A binder for this site on the Peptidase A2 domain-containing protein must cover a patch of hydrophobic side chains while satisfying the carboxylates and exposed backbone around it, since polar groups stripped of water need new partners. Nothing here is measured: the structures are computed, and every binding outcome is inferred from them.

Target sequence: MILFRYKKEEGESGSIVKRPVADVFLKSIDGPWIEFHPYIDSGADLTMIPLSLGKLLGFKKRDGKIKRIGGISGSAPVIFVRGQIKIGDYQFSIRLAWCQTENVPPLLGRADIFDQFDIIFKQTEELILFEKRKLKQA

Starting minibinder, 75 residues: QEYYIPSSDRIFFRQAYIDVLLIIRDYAKEKKDKKLQRKLYRKVSKIQSRYLNNGGSLEDFKRDLDNLLDKNISQ

The two are predicted to dock like this:
């Protein structure tokens, strides 16, 4: 069982807000694990990383086709790649949305992760539990 | 241990961490010294962990990272 604590942050008005953050690592191509502290977001399909983090991990623009996710004020270019994540002692491959811009929230999304863990949010206790799911034996 | 940083500063803490690691990687690649890269990555991680666990200002975090670079990397 892996335990994370809510991170308390000072909001705009000076009030304290509590945010569900997973303290995890992403593997760089040259070997080192890079700290990554995303918000845990069950509403996000994919784990999302900013441009500089993807560069640090060793991703190149040629690793995929740029897709644009459009909006009224513009669109954000994204390259879909695969990376290695470490959550607790578990290491496994995940899909990543590599944003080609810097001003994006770091998100831990559902793909390749929510099938590996049951995630229990105990906000009153300021705890998040990641319970590893057993692989199906059949 | 409570963790306090301003919500508006969270992206900038992340950017400073990543930027310093990129500088170290490029320097270590130029010097062909992967051991230095790993050593300095561990030192940066210790600094970040202190701020993530204990809080602090973005200005102080950047100063601590700049000091690490100044001690270890030719400018």
């Amino acid at each position: 069982m892996i335990l994370f604590r809510y991170k308390k942050e000072e909001g705009e008005s000076g009030s304290i807000v509590k945010r569900p953050v997973a303290d995890v690592f992403l593997k760089s191509i040259d070997g080192p694990w890079i700290e990554f502290h995303p918000y845990i977001d069950s509403g996000a399909d994919l784990t999302m990383i900013p441009l500089s983090l993807g560069k640090l991990l060793g991703f190149k623009k040629r690793d995929g086709k740029i897709k644009r996710i459009g909006g009224i004020s513009g669109s954000a270019p994204v390259i879909f790649v695969r990376g290695q994540i470490k959550i607790g002692d578990y290491q496994f491959s995940i899909r990543l949305a590599w944003c080609q811009t810097e001003n994006v929230p770091p998100l831990l999304g559902r793909a390749d992760i929510f099938d590996q863990f049951d995630i229990i949010f105990k906000q009153t206790e300021e705890l998040i539990l990641f319970e590893k799911r057993k692989l199906k034996q059949a | 241990q409570e963790y306090y940083i301003p919500s508006s500063d969270r992206i900038f803490f992340r950017q400073a961490y990543i930027d310093v690691l990129l500088i170290i990687r490029d320097y270590a690649k130029e010097k062909k010294d992967k051991k230095l890269q790993r050593k300095l990555y561990r030192k940066v991680s210790k600094i970040q962990s202190r701020y993530l666990n204990n809080g602090g200002s973005l200005e102080d975090f950047k100063r601590d990272l700049d000091n690490l670079l100044d001690k270890n990397i030719s400018q």

Target residues are labelled as such; all others belong to the binder. Initially, the N-terminal loop lies along a target strand, helix 1 crosses the hydrophobic patch, and helix 2 runs beside target P32 to H37. Each mutant is made from, and compared with, the incumbent, the best design so far.

## Mutant 1

I5V, S7T, R10T and L21R together rank far worse, with no reliable pose. In the incumbent, loop residue I5 and helix 1 residue S7 pair with the backbone of target E10, R10 forms a salt bridge with target E9, and L21 covers target I34 and L56. Placing a charge on that hydrophobic pair is a plausible cause, though unisolated.

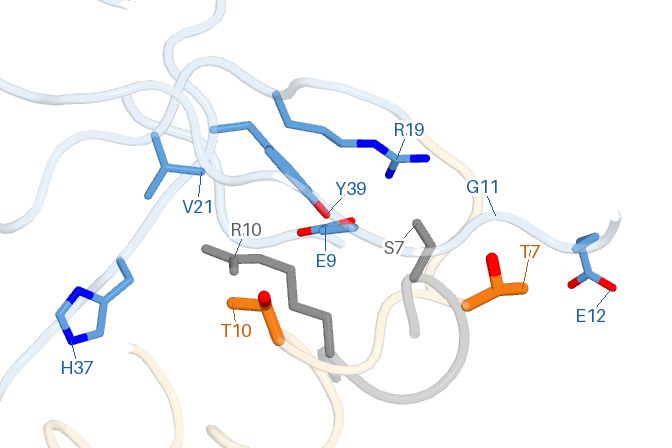
S7T and R10T overlaid on the earlier pose, with old side chains gray, new ones orange and target residues, including E9 and Y39, blue. In every panel, a dashed line is a polar contact in that particular model; the text goes by what most predictions agree on, which may be fewer bonds.

## Mutant 2

Q37R and S49R, in helix 2, are predicted to be advantageous and are carried forward. Position 37 trades a hydrogen bond to target D30 for packing against target P32, while position 49 turns a glancing contact with target E35 into a salt bridge. Positive charge may suit this acidic stretch, but neither mutation can be credited alone.

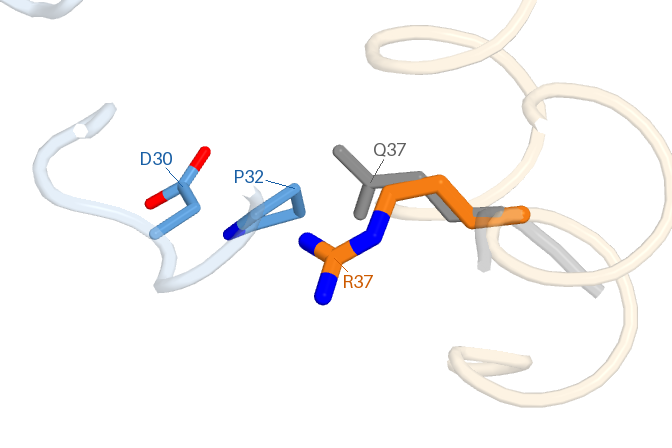
Q37R beside target D30 and P32.

## Mutant 3

Combining E2D, Q15M, L21F and R37K is predicted to be severely damaging, and leaves the pose uncertain. E2D shortens the loop's salt-bridging partner for target K8, methionine cannot reproduce Q15's hydrogen bond to the backbone of target E102, and phenylalanine may crowd target I34 and L56. Any of these could contribute.

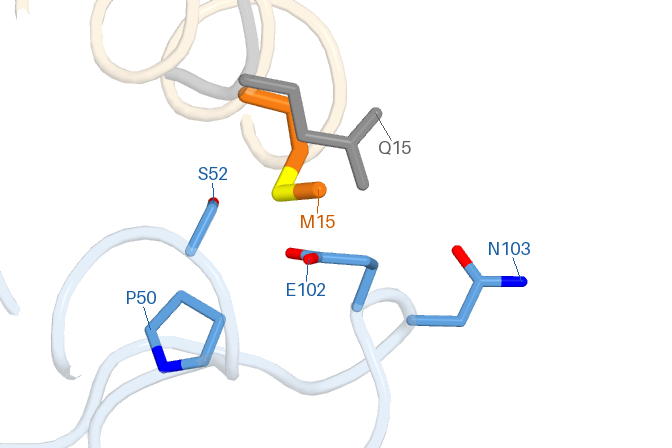
Q15M near target E102 and N103.

## Mutant 4

S7L, Y17T, L21Y and Y41I rank far worse, and no dependable complex emerges. Leucine lacks the hydroxyl that S7 offers target E9. The other mutations reshape the surface that both helices press against target P32, I34, E35 and L56, possibly spoiling the fit.

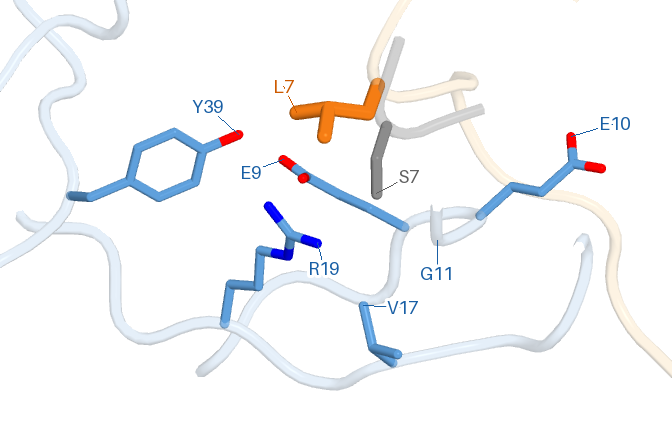
S7L beside target E9 and E10.

## Mutant 5

With Y4E and R49Y, the design ranks worse. Loop residue Y4 rests on target K8, E9 and I16, whereas glutamate meets target K7 instead, and the backbone bonds from I5 and S7 to target E10 disappear. Position 49 also loses its salt bridge, so either site could be responsible.

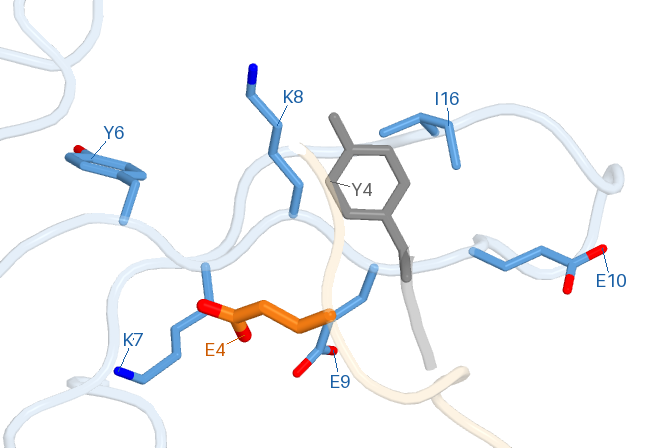
Y4E among target K7, K8, E9 and I16.

## Mutant 6

R37M is predicted to be tolerated, leaving the incumbent in place. Methionine retains helix 2's contact with target P32 and also reaches target D30, suggesting that charge is dispensable here. K29 gains a salt bridge to target D30, perhaps offsetting contacts lost by I5, S7 and I18.

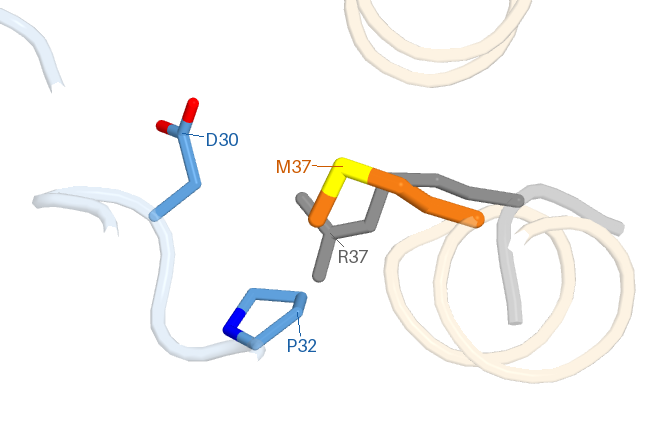
R37M beside target D30 and P32.

## Mutant 7

Pairing Y4E with Y41F is predicted to be damaging. F41 preserves helix 2's packing against target P32 and I34, but E4 touches only target K8, and the backbone pairing with target E10 is again lost. The repetition suggests that Y4's ring helps hold the loop against the strand.

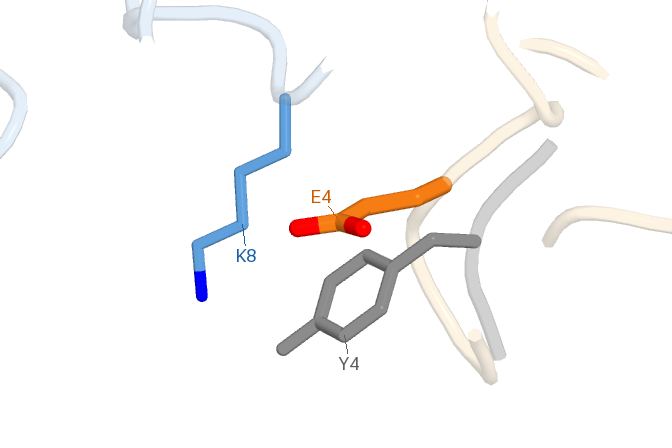
Y4E near target K8, with the old binder overlaid on the new pose.

## Mutant 8

S45K, alone in helix 2, ranks worse. Serine hydrogen-bonds to target E35; lysine merely lies against it, despite the complementary charge. Helix 1 gains contacts, but I5 and S7 lose their hydrogen bonds to the target strand. The longer side chain may fit this spot poorly.

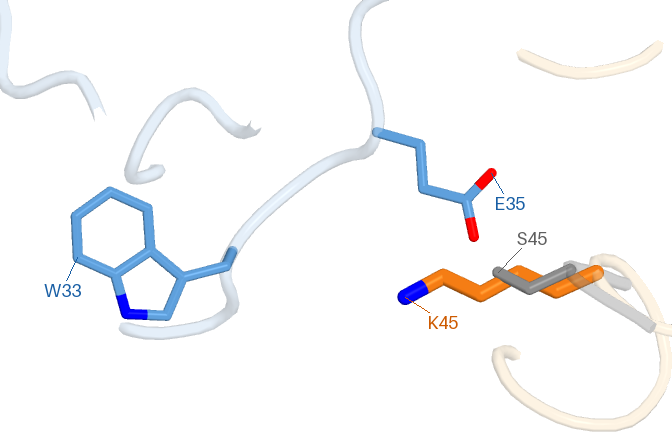
S45K beside target W33 and E35.

## Mutant 9

R10Y, early in helix 1, ranks better and becomes the incumbent. Tyrosine gives up the salt bridge to target E9 but still lies against it, and hydrogen-bonds to the backbone of target E10. The binder shifts, bringing I11 onto target P105 and F12 onto target N103. This new seating may outweigh the loss of hydrogen bonds to target E9 and E35.

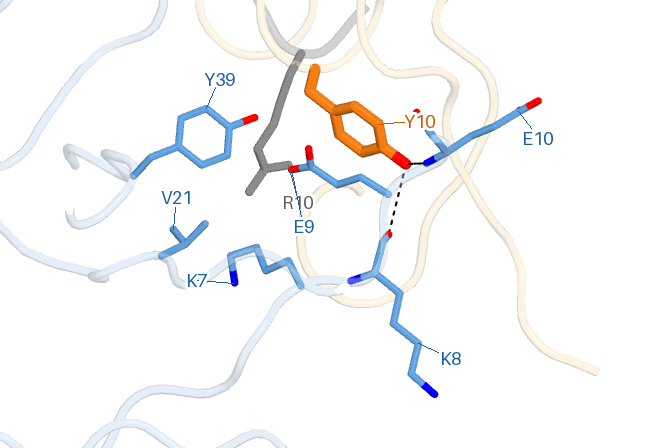
R10Y among target E9, E10 and Y39.

## Mutant 10

L22Y, R25K, R37I and Q48E are predicted to be severely damaging, with no trustworthy pose. In the incumbent, L22 and R25 of helix 1 engage target L56 and the backbone of target K55, while R37 and Q48 meet target P32 and H37. E48 might be repelled by nearby target E35, but the cause is unresolved.

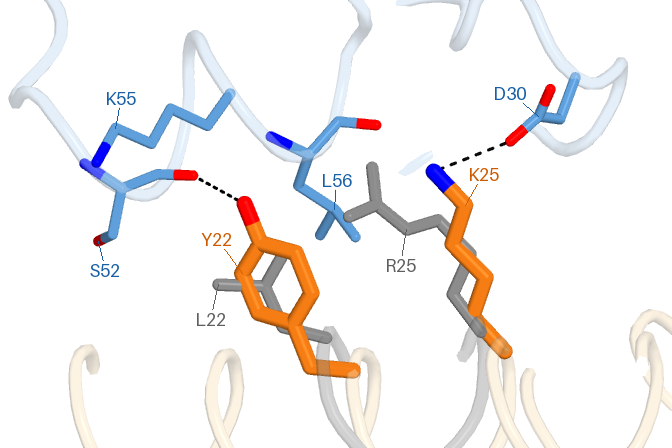
L22Y and R25K near target K55 and L56.

## Mutant 11

R14L, I18F and K29R, all in helix 1, are predicted to be advantageous and are retained. L14 exchanges a hydrogen bond to the backbone of target H37 for packing against that residue. F18 extends beyond target S52 and L53 to target I34, F36, P50 and L56, and R29 forms a salt bridge with target D30. Fuller hydrophobic coverage may help, although the pose also shifts and the contributions cannot be separated.

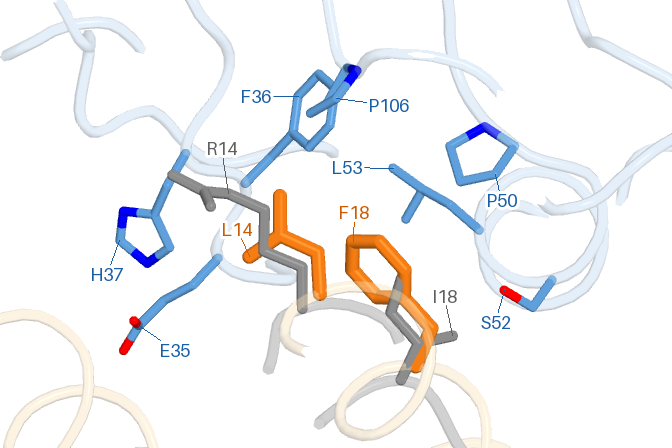
I18F and R14L among target F36, H37, P50, L53 and P106.

## Mutant 12

The combination of E2S, Y17I and Q48R ranks far worse. Isoleucine loses the contact that Y17, in helix 1, makes with target E35, while S2 only grazes the target. R48 gains a salt bridge to target E35, yet the binder moves and Y4 leaves target K8, E9 and I16. The lost aromatic packing plausibly outweighs the new ion pair.

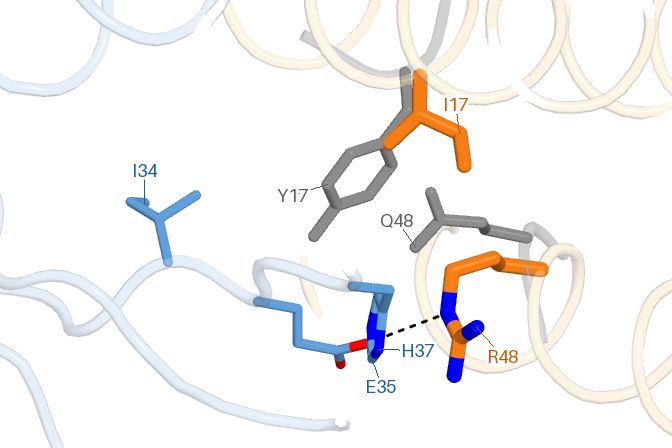
Q48R and Y17I beside target I34, E35 and H37.

## Mutant 13

P6K, I11P, F18V and R38D rank better, giving a new incumbent. In the loop, K6 settles against target E10; P11 keeps contact with target N103 and V104; and D38, in helix 2, brushes target P32. V18 covers less than phenylalanine but retains target S52, L53 and L56. Meanwhile, L14 reaches target P50 and Y17 hydrogen-bonds to the backbone of target E35. With L14 and L22 also losing contacts, the gain has no clear single explanation.

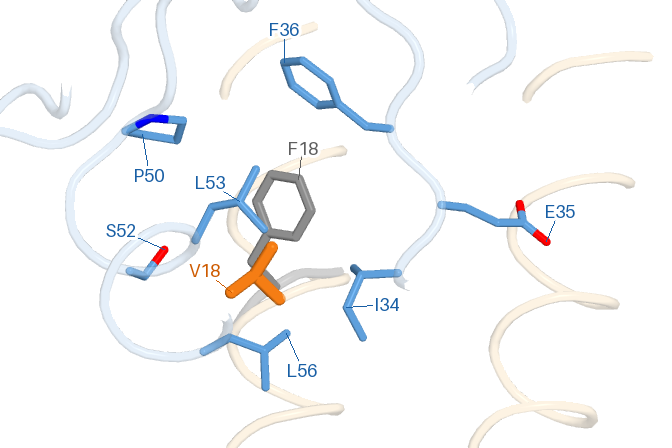
F18V among target I34, S52, L53 and L56.

## Mutant 14

D19E with R49A is predicted to be tolerated, and the incumbent stays. D19, in helix 1, only skims target S52, so little is lost there. Alanine removes the salt bridge to target E35, implying that this ion pair contributes little in the present design.

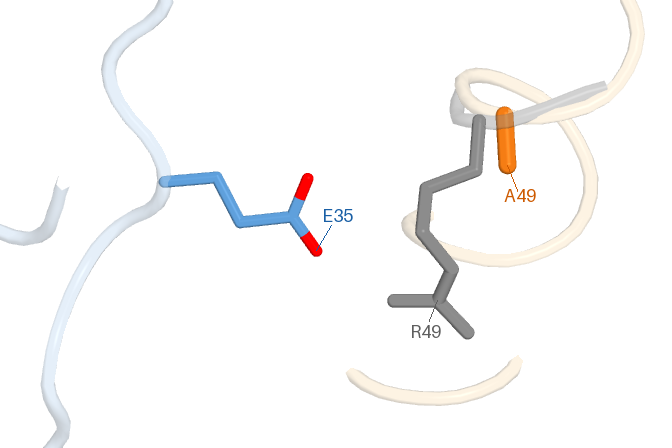
R49A near target E35.

## Mutant 15

S57T ranks about the same and is not adopted. Neither side chain at this loop position maintains contact with the target, consistent with a neutral exchange.

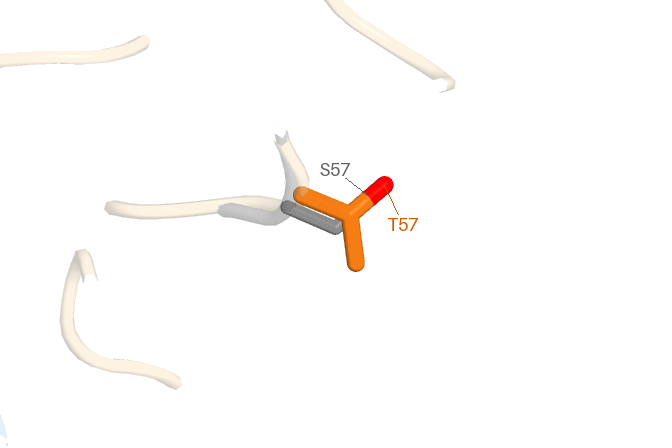
S57T, with no target residue close enough to draw.

## Mutant 16

Together, D19A, L21F, S45R and L52I rank far worse, and the binder cannot be placed reliably. Larger residues replace L21, against target I34 and L56, and S45, against target E35, while L52I alters the branching beside target H37. Crowding would agree with the earlier L21F and S45K mutants, but remains an inference.

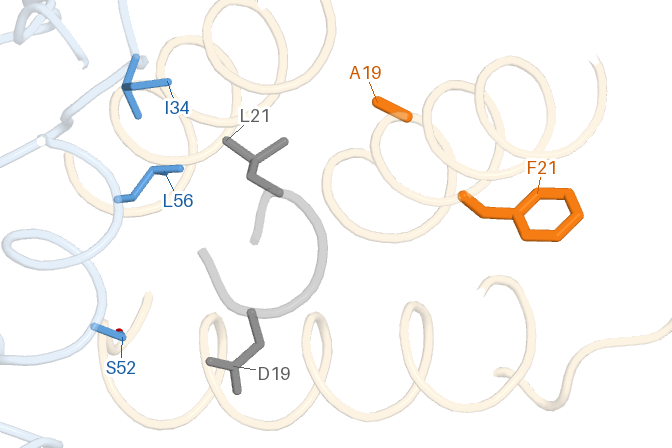
L21F and D19A overlaid on the earlier pose, near target I34, S52 and L56.

## Mutant 17

Q1P is predicted to be tolerated, without displacing the incumbent. Neither glutamine nor proline at this terminal position steadily engages the target.

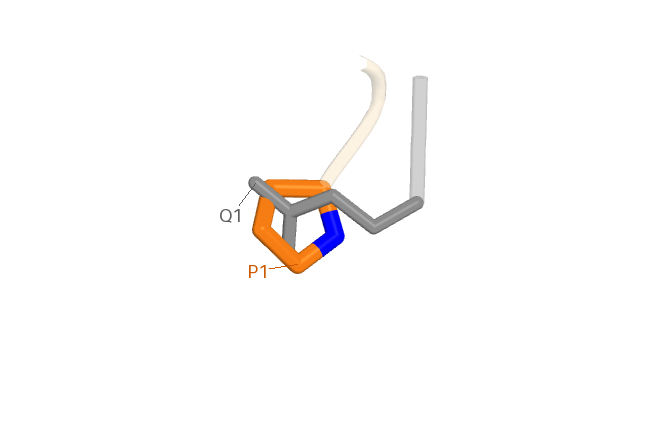
Q1P, with no target residue close enough to draw.

## The resulting design

Mutant 13 is the best overall, ranking far better than the start, with a confidently predicted interface. It carries P6K, R10Y, I11P, R14L, I18V, K29R, Q37R, R38D and S49R.

Final sequence: QEYYIKSSDYPFFLQAYVDVLLIIRDYAREKKDKKLRDKLYRKVSKIQRRYLNNGGSLEDFKRDLDNLLDKNISQ

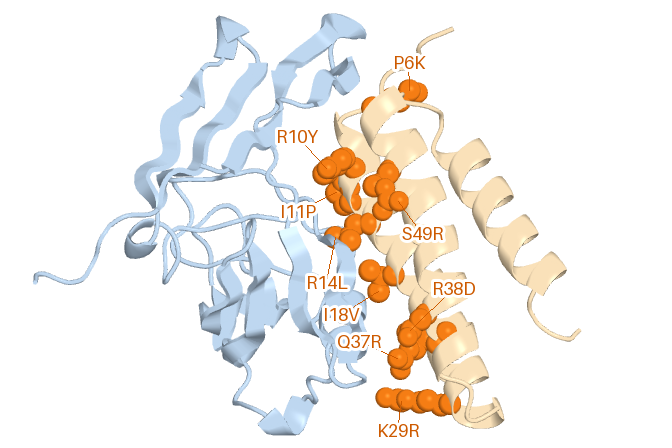
The final complex, with the target pale blue, the binder pale orange and side chains that differ from the start as orange spheres.

The predictions favor an N-terminal segment held along the target strand, with an aromatic ring at position 4, backbone pairing from positions 5 and 7 to target E10, and serine at 7 for target E9. In helix 1, they favor tyrosine over arginine at 10, the only improvement isolated by a single mutation. Aliphatic residues at 14, 18, 21 and 22 cover target I34, P50, L53, L56 and P106, flanked by Y17 and Y41. Target E35 and H37 appear best served by neutral hydrogen bonding from S45 and Q48, while the arginines at 37 and 49 each seem replaceable.

The predictions disfavor lysine at 45 and, on the evidence of combined mutations only, glutamate at 4, loss of the ring at 17, charge at 48, and aromatic or charged residues at 21. Overall, they appear to reward side chains that fit the surface more consistently than they reward added salt bridges.